User: The target is an OmpA-like domain-containing protein from Bacteroidota, possibly just one domain of it: MKEKKEFIDPYILEIKLKKIEVGGSVVLRNVFFDTGSYELLPESKSELKRLIDFLINNKTLTIELEGHTDNVGSEEMNLNLSEMRAEAVYKYCVSKGIEESRMIFKGYGYSQPIASNDTPEGRALNRRTEFKITRK
The starting design is a 90-residue minibinder: MKVYAVIPDEYFEEDPEGKPNIYKAELLDKNGRLIETVTIPYKKTSVPGVFLEYDLDTGDVFLTPVSEEEAEELIKKYNIKVRVVKLENQ

In silico complex, binder last:
Amino acid sequence: MKEKKEFIDPYILEIKLKKIEVGGSVVLRNVFFDTGSYELLPESKSELKRLIDFLINNKTLTIELEGHTDNVGSEEMNLNLSEMRAEAVYKYCVSKGIEESRMIFKGYGYSQPIASNDTPEGRALNRRTEFKITRK
Amino acid sequence: MKVYAVIPDEYFEEDPEGKPNIYKAELLDKNGRLIETVTIPYKKTSVPGVFLEYDLDTGDVFLTPVSEEEAEELIKKYNIKVRVVKLENQ
Repeated sequence: MKEKKEFIDPYILEIKLKKIEVGGSVVLRNVFFDTGSYELLPESKSELKRLIDFLINNKTLTIELEGHTDNVGSEEMNLNLSEMRAEAVYKYCVSKGIEESRMIFKGYGYSQPIASNDTPEGRALNRRTEFKITRK
Repeated sequence: MKVYAVIPDEYFEEDPEGKPNIYKAELLDKNGRLIETVTIPYKKTSVPGVFLEYDLDTGDVFLTPVSEEEAEELIKKYNIKVRVVKLENQ
């Protein structure tokens, strides 16, 4: 144990910093949907606020909102679901004042996994929304 | 709850067109668990350090260029123990 005070102030002890190039993607870790649904759950609001603030404060950026699934179900169903989920995030951002011209959305289904689909943990990681910076 | 860090200026890069570069900051707890990912725009300066303030509750983030003396004062003031590691692109 390093410090008795750590349970409050040093909640975060490490920051890993990486430059993101145009074409690079960032996972929106806290954008949530129920199984099979494209309706944004209220728990997503804080993550979406951060995305919106980022776009407001960096007015030249354009992004692609990207939906991804695990490999459960047909490819066609997962392409449609992932695109509708990306569209839901897009519509939310528009409703908060982000110009439509700064964003596009696309569903990728399960074509771009970031973890193994053979475990529940990996599948949970693959069920995600990302944004990709398309212009800086 | 707020997170404070001081980042060496050399972790940031200049953009040939003078625009801010975009960084992903992954915030980890004492056990290495990923708690938060923050996307941070920053335009490199000639000042040796950068003071990061992040509010975990609101998501607000601020980056302020700081001199070596200012960085030392902030580390003492906030008892900053956060380690910042630069990851290279592949």
Where do they meet?

Advisor: Two binder strands pair with the target's backbone along Leu13 to Ile20. Other binder residues reach the target's helical Arg50 and Phe54, and its final residue, Lys136. All structures and binding effects here come from computational prediction, not measurement.

User: Round 1 makes K19V and T39S in the binder. What happens?

Advisor: Lys19 hydrogen-bonds to the backbone of target Lys136, and Thr39 rests against target Phe54 and Phe131. The pair gives a poorer predicted binder. Val19 has no steady contact and Ser39 keeps only Phe54. Either loss could be responsible.

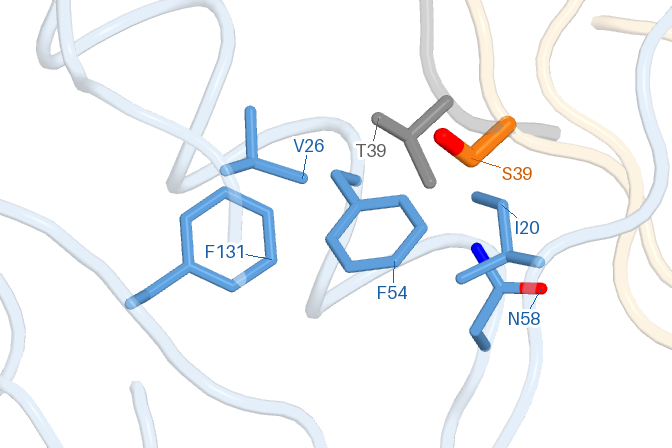
T39S near target Val26, Phe54 and Phe131, with the old side chain gray, the new one orange and target residues blue. Only one of the repeated predictions is pictured each time, with dashes for its possible hydrogen bonds; the description keeps to bonds found in a majority of the models.

User: What about L28M with D60A?

Advisor: Leu28 bonds through its backbone to target Leu13 and Glu14 and touches Glu14 and Lys16. Asp60 forms a salt bridge with target Lys49 but lies near Asp53. The modelled interface is about as good as before. Met28 preserves the contacts, while Ala60 gives up both an attraction and a repulsion, which may cancel.

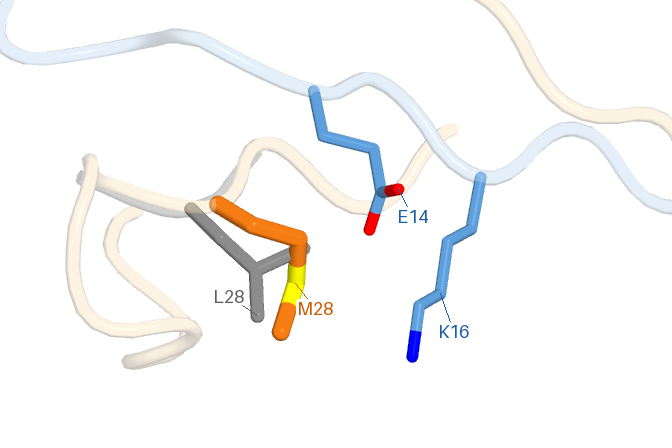
L28M beside target Glu14 and Lys16.

User: And Y23D with L87F?

Advisor: Tyr23 lies across target Leu17, Lys18 and Lys19. Leu87 touches target Lys16 and Lys18 and pairs with Leu17's backbone. This design is expected to be a far weaker binder, and the prediction finds no reliable placement. Losing the aromatic ring is a plausible cause, but Phe87 may contribute.

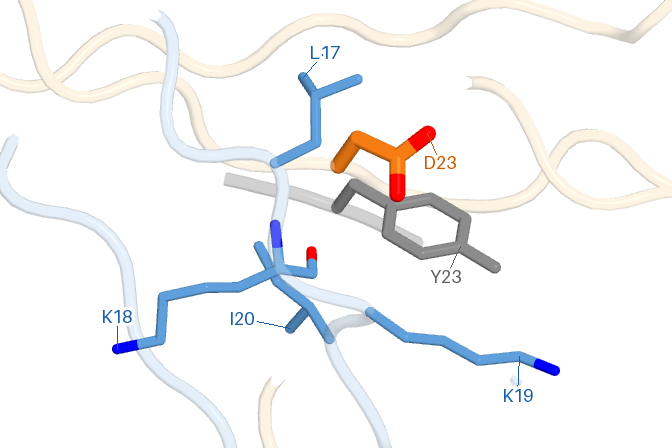
Y23D with target Leu17, Lys18, Lys19 and Ile20.

User: Round 4 reverses a charge with E26R. How does it fare?

Advisor: Glu26 makes a backbone hydrogen bond with target Lys16. With arginine, the modelled interface deteriorates. The bond survives, but a positive charge now sits near Lys16, probably repelling it.

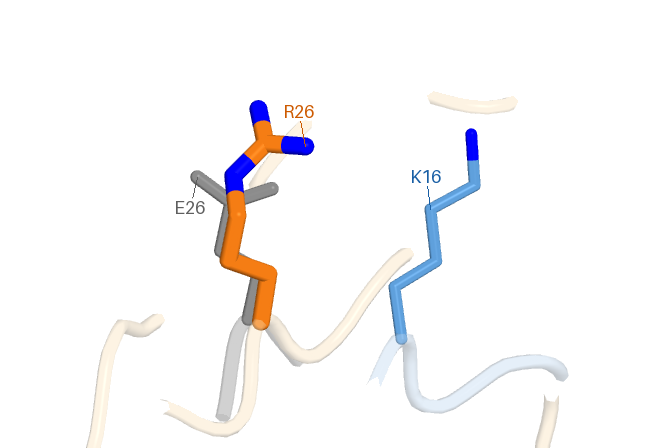
E26R next to target Lys16.

User: What does L34K do?

Advisor: Leu34, in a binder loop, leans on target Arg29. The result is a poorer predicted binder. Lys34 only grazes Arg29, and binder Lys24 and Thr39 lose touch with target Val26 and Phe131. Leucine probably suits the arginine's hydrocarbon stem better than another positive residue does.

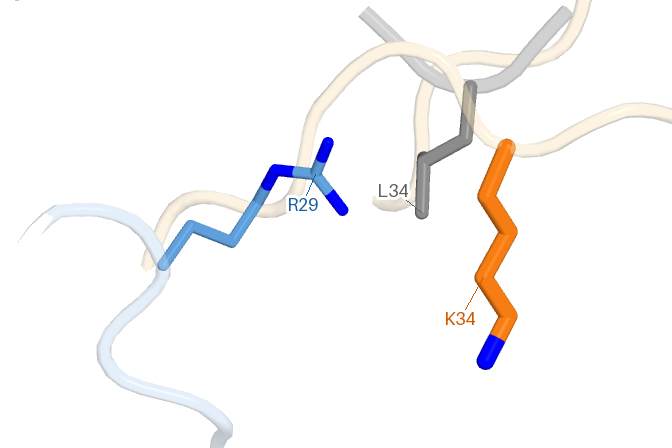
L34K next to target Arg29.

User: And L28V?

Advisor: This shortens the leucine lying against target Glu14 and Lys16. Predicted binding is essentially unchanged. Val28 loses the packing against Glu14 but retains the backbone bonds, which appear to matter more.

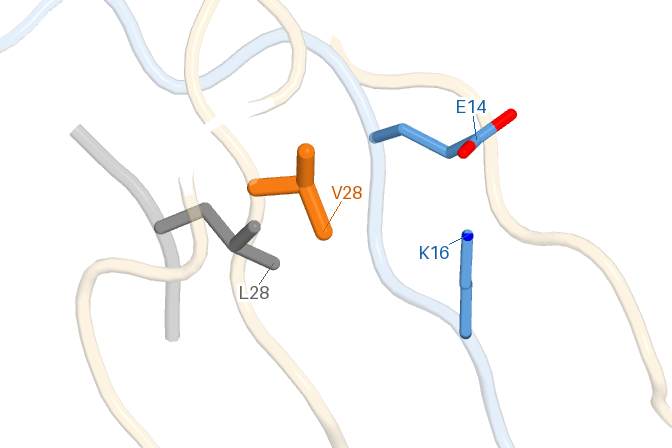
L28V beside target Glu14 and Lys16.

User: What happens with I22D in round 7?

Advisor: Ile22 pairs with the backbone of target Ile20 and nestles among Ile20, Phe54, Leu61 and Ile133. The variant is a much poorer predicted binder, with no dependable pose. Burying a charge in that hydrophobic pocket is likely very costly.

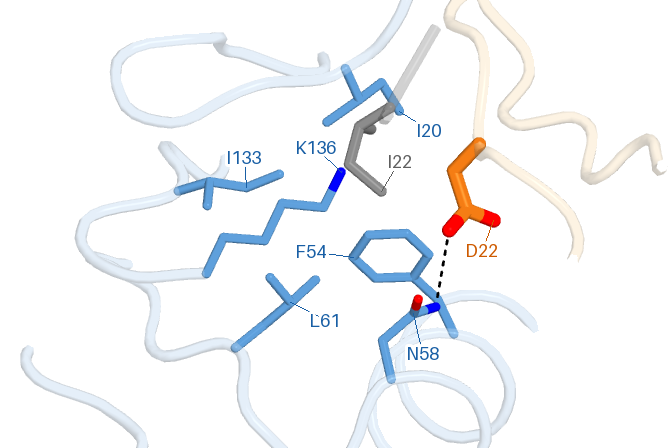
I22D among target Ile20, Phe54, Leu61 and Ile133.

User: How about Y23H?

Advisor: It replaces the tyrosine covering target Leu17 to Lys19. A far weaker binder is expected, and the complex cannot be modelled with confidence. Histidine's smaller, more polar ring presumably cannot cover the leucine and lysine stems as tyrosine does.

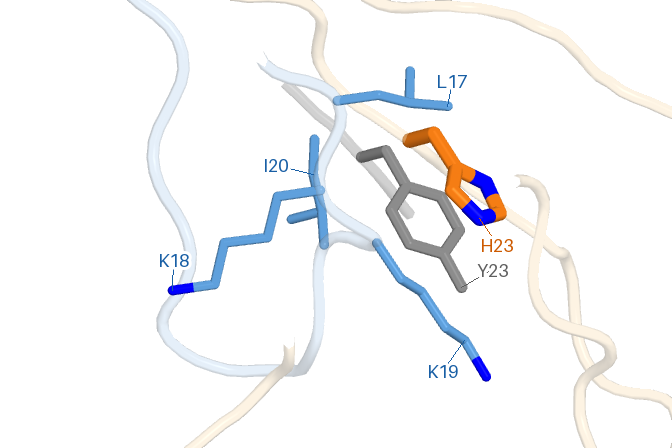
Y23H with target Leu17, Lys18, Lys19 and Ile20.

User: And K81E?

Advisor: Lys81, in a loop, just brushes target Leu13. The modelled interface holds level. Glu81 is equally peripheral, so charge seems unimportant here.

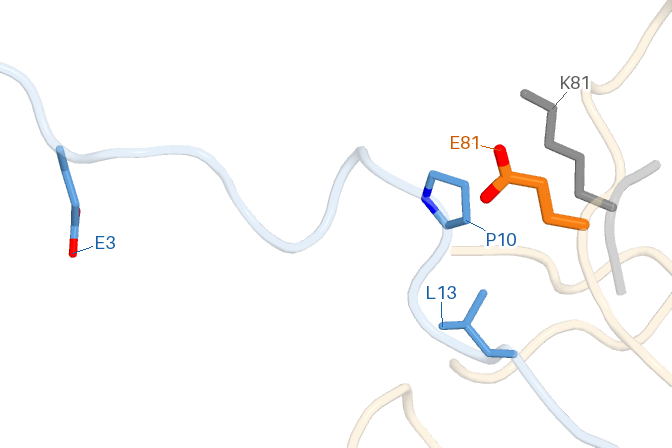
K81E near target Glu3, Pro10 and Leu13.

User: Round 10 is K24L. What follows?

Advisor: Lys24 pairs with the backbone of target Lys18 and touches Ile20 and Val26. The modelled interface improves, and this design becomes the parent. Leu24 keeps the pairing and packs against Lys18 and Ile20. Elsewhere, binder Thr37 reaches target Arg29, while Ile22 and Thr39 each shed some packing. An uncharged side chain probably fits better between a lysine and hydrophobic residues.

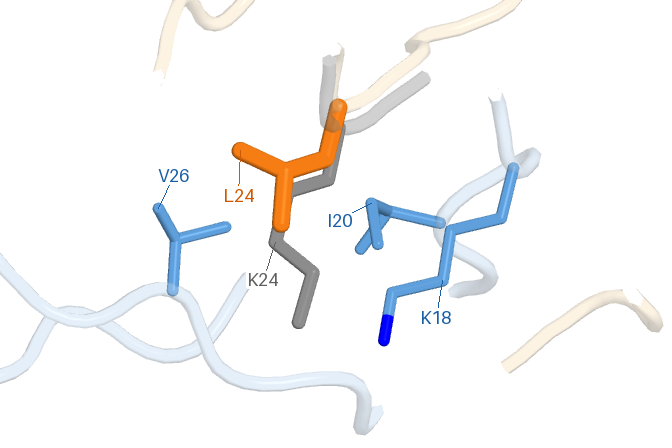
K24L with target Lys18, Ile20 and Val26.

User: What about I22Q?

Advisor: In this parent, Ile22 packs against target Phe54 and Ile133. Glutamine makes a far poorer predicted binder. It keeps the backbone bond but touches only target Ile20, and binder Asp15, Lys19 and Asn21 lose their bonds to target Lys136. Even a neutral polar group seems ill suited to the pocket.

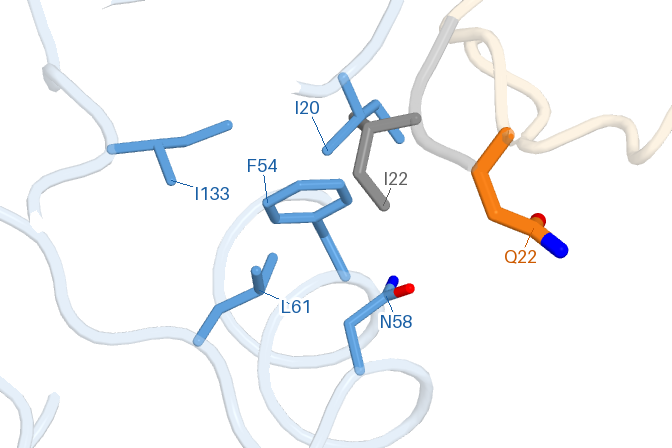
I22Q among target Ile20, Phe54, Leu61 and Ile133.

User: And N89W?

Advisor: Asn89, in the binder's tail, touches target Lys19. The modelled interface deteriorates sharply. Trp89 spreads over target Lys18 to Glu21, while binder Thr37 and Pro41 lose target Arg29 and Phe54. The bulky ring may shift the binder, though the contacts do not explain so large a drop.

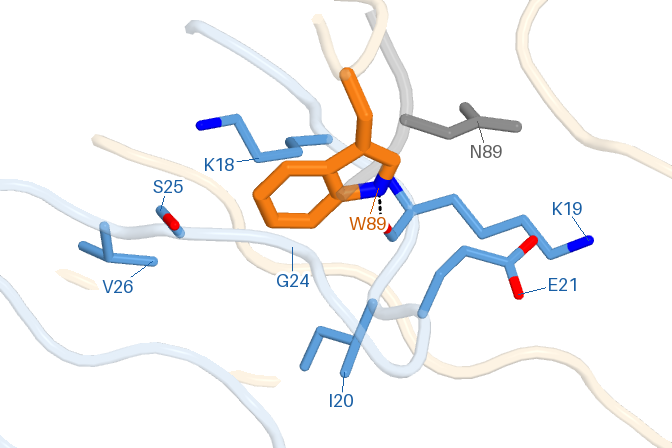
N89W with target Lys18 to Glu21 and Gly24 to Val26, the old binder laid onto the new pose.

User: Round 13 combines I22M and V85I. How does that go?

Advisor: Ile22 occupies the Phe54 pocket, and Val85 touches target Glu14 and pairs with the backbone of Ile15 and Leu17. The combination is expected to be a much weaker binder. Ile85 retains valine's contacts, but Met22 leaves Phe54 and Ile133 for Ile20, as glutamine does. That suggests the pocket needs isoleucine's branched shape as well as hydrophobicity, although neither substitution is tested alone.

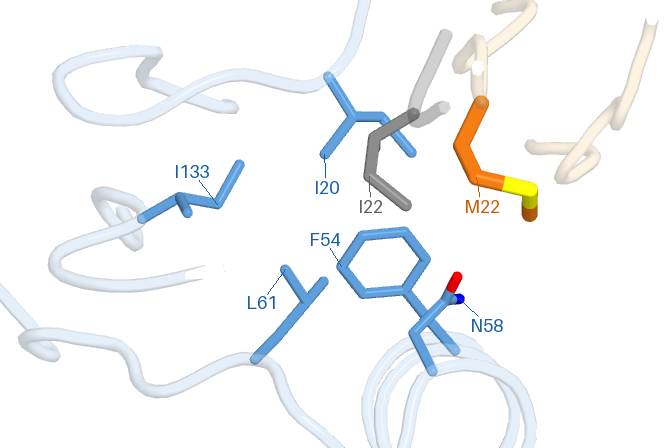
I22M among target Ile20, Phe54, Leu61 and Ile133.

User: What does E36D do?

Advisor: Glu36 forms a salt bridge with target Arg50. Aspartate gives a better predicted binder and is carried forward. The bridge remains, binder Thr37 gains a backbone hydrogen bond to Arg50, and binder Ile22 regains target Leu61. The shorter acid may draw this strand closer.

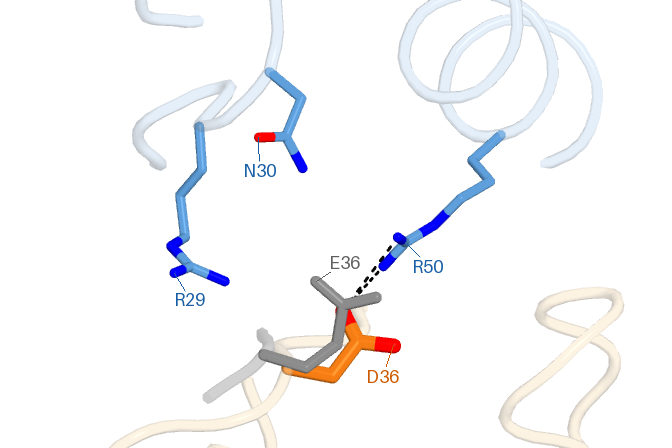
E36D with target Arg29, Asn30 and Arg50.

User: And L24Q with D29L?

Advisor: Leu24 packs against target Lys18 and Ile20, while Asp29 skims target Tyr11 to Leu13. Together the substitutions make the modelled interface deteriorate. Leu29 reaches Tyr11, but Gln24 loses its packing on Lys18, and the bond from binder Thr37 to target Arg50 disappears. Polarity at 24 may be the cause, but Leu29 cannot be excluded.

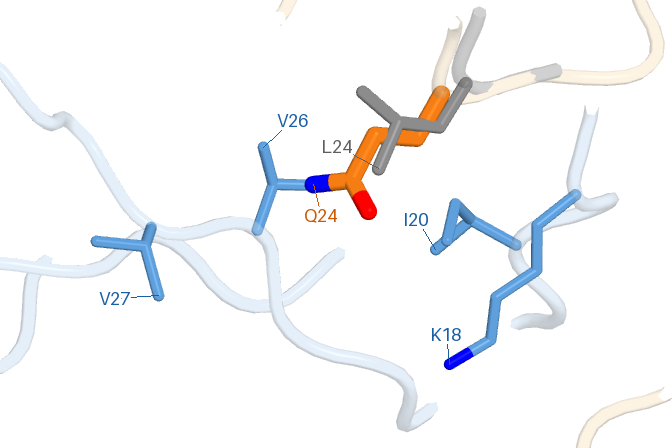
L24Q with target Lys18, Ile20, Val26 and Val27.

User: Round 16 has T39L and P41S. What is the outcome?

Advisor: Both old residues touch target Phe54, and Pro41 also meets Asn58. The design is expected to be a stronger binder and becomes the parent. Leu39 spans target Val26, Phe54 and Phe131, while Ser41 keeps Phe54 and hydrogen-bonds to Asn58. Binder Glu26 also gains a salt bridge with target Lys18. Fuller hydrophobic packing and the new polar bonds could each help.

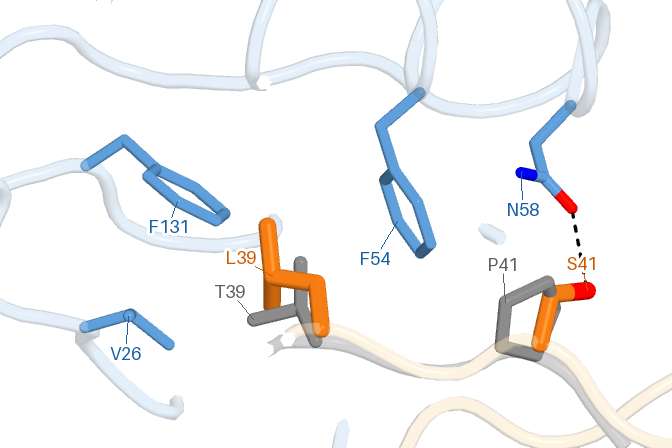
T39L and P41S with target Val26, Phe54, Asn58 and Phe131.

User: What about R83H?

Advisor: Arg83 pairs with the backbone of target Leu13 and Ile15 and forms a salt bridge with Glu14. The variant is neither a better nor a poorer predicted binder. His83 keeps only the backbone bonds, so the bridge appears dispensable.

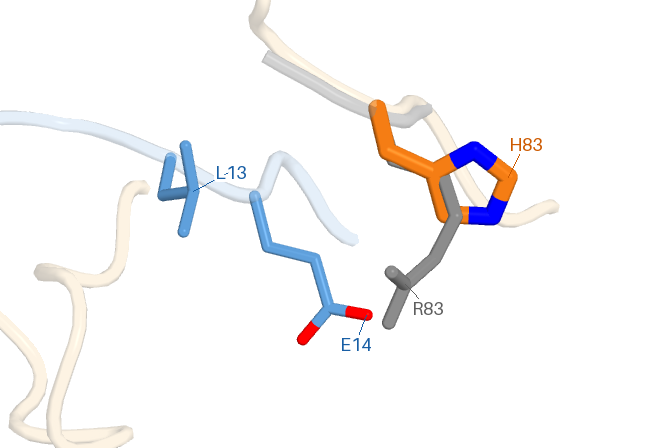
R83H beside target Leu13 and Glu14.

User: And L28I?

Advisor: Leu28 still lies against target Glu14 and Lys16. Expected binding stays about the same. Ile28 reproduces its contacts, consistent with a position that accepts various hydrophobic shapes.

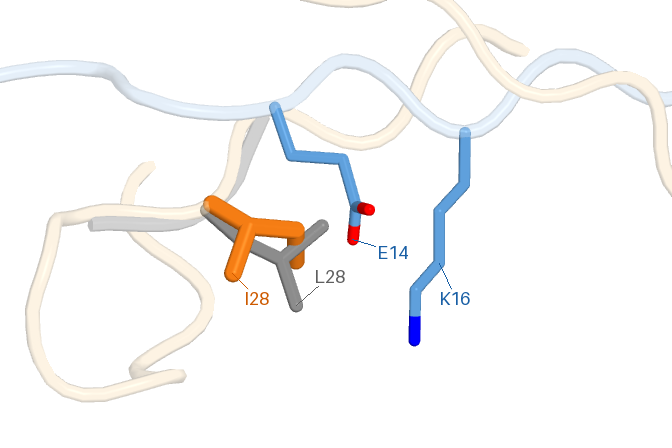
L28I beside target Glu14 and Lys16.

User: How do L24P and L28S fare together?

Advisor: Leu24 pairs with target Lys18 and packs against it, Ile20 and Val26. Leu28 pairs with target Leu13 and Glu14. The modelled interface deteriorates badly. Pro24, lacking an amide hydrogen, loses the Lys18 bond, and Ser28 loses its packing and the Leu13 bond. Disrupted strand pairing is the likely cause, with each substitution's share unknown.

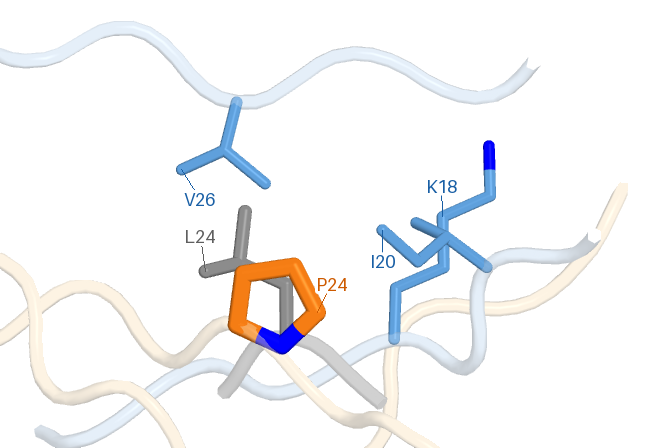
L24P with target Lys18, Ile20 and Val26.

User: Which design is best overall?

Advisor: The one from round 16, carrying K24L, E36D, T39L and P41S. It is a far better predicted binder than the start, with a confidently modelled interface: MKVYAVIPDEYFEEDPEGKPNIYLAELLDKNGRLIDTVLISYKKTSVPGVFLEYDLDTGDVFLTPVSEEEAEELIKKYNIKVRVVKLENQ

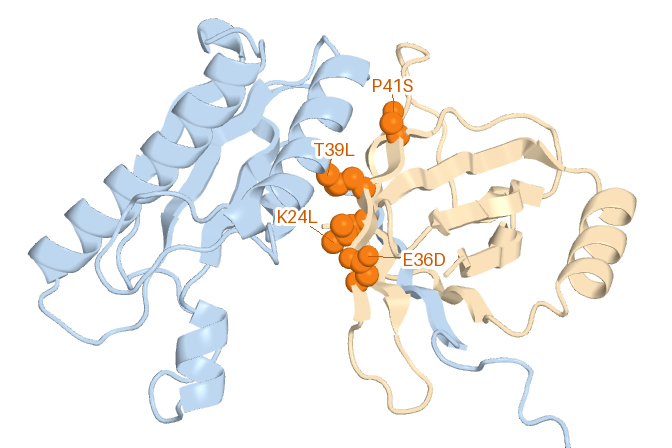
The final complex, with the target pale blue, the binder pale orange and side chains that differ from the start as orange spheres.

User: So what does this target want from a binder?

Advisor: The predictions favor unbroken backbone pairing with target Leu13 to Ile20, through binder positions 22, 24, 26, 28, 83, 85 and 87. Among binder side chains, they favor isoleucine at 22 for the Phe54 pocket, tyrosine at 23 over Leu17 to Lys19, and leucine at 24 and 34. Acids suit 26, near target Lys16 and Lys18, and 36, where the shorter aspartate is preferred against Arg50. Leu39 and Ser41 are favored as a pair, covering the target's phenylalanines and bonding to Asn58.

Binder position 28 accepts several hydrophobic residues, and 60, 81 and 83 tolerate the substitutions tried. The predictions argue against polar or charged residues at 22, histidine at 23, positive charge at 26 or 34, and tryptophan at 89. Methionine at 22 and proline at 24 also look risky, though each appears only alongside another substitution.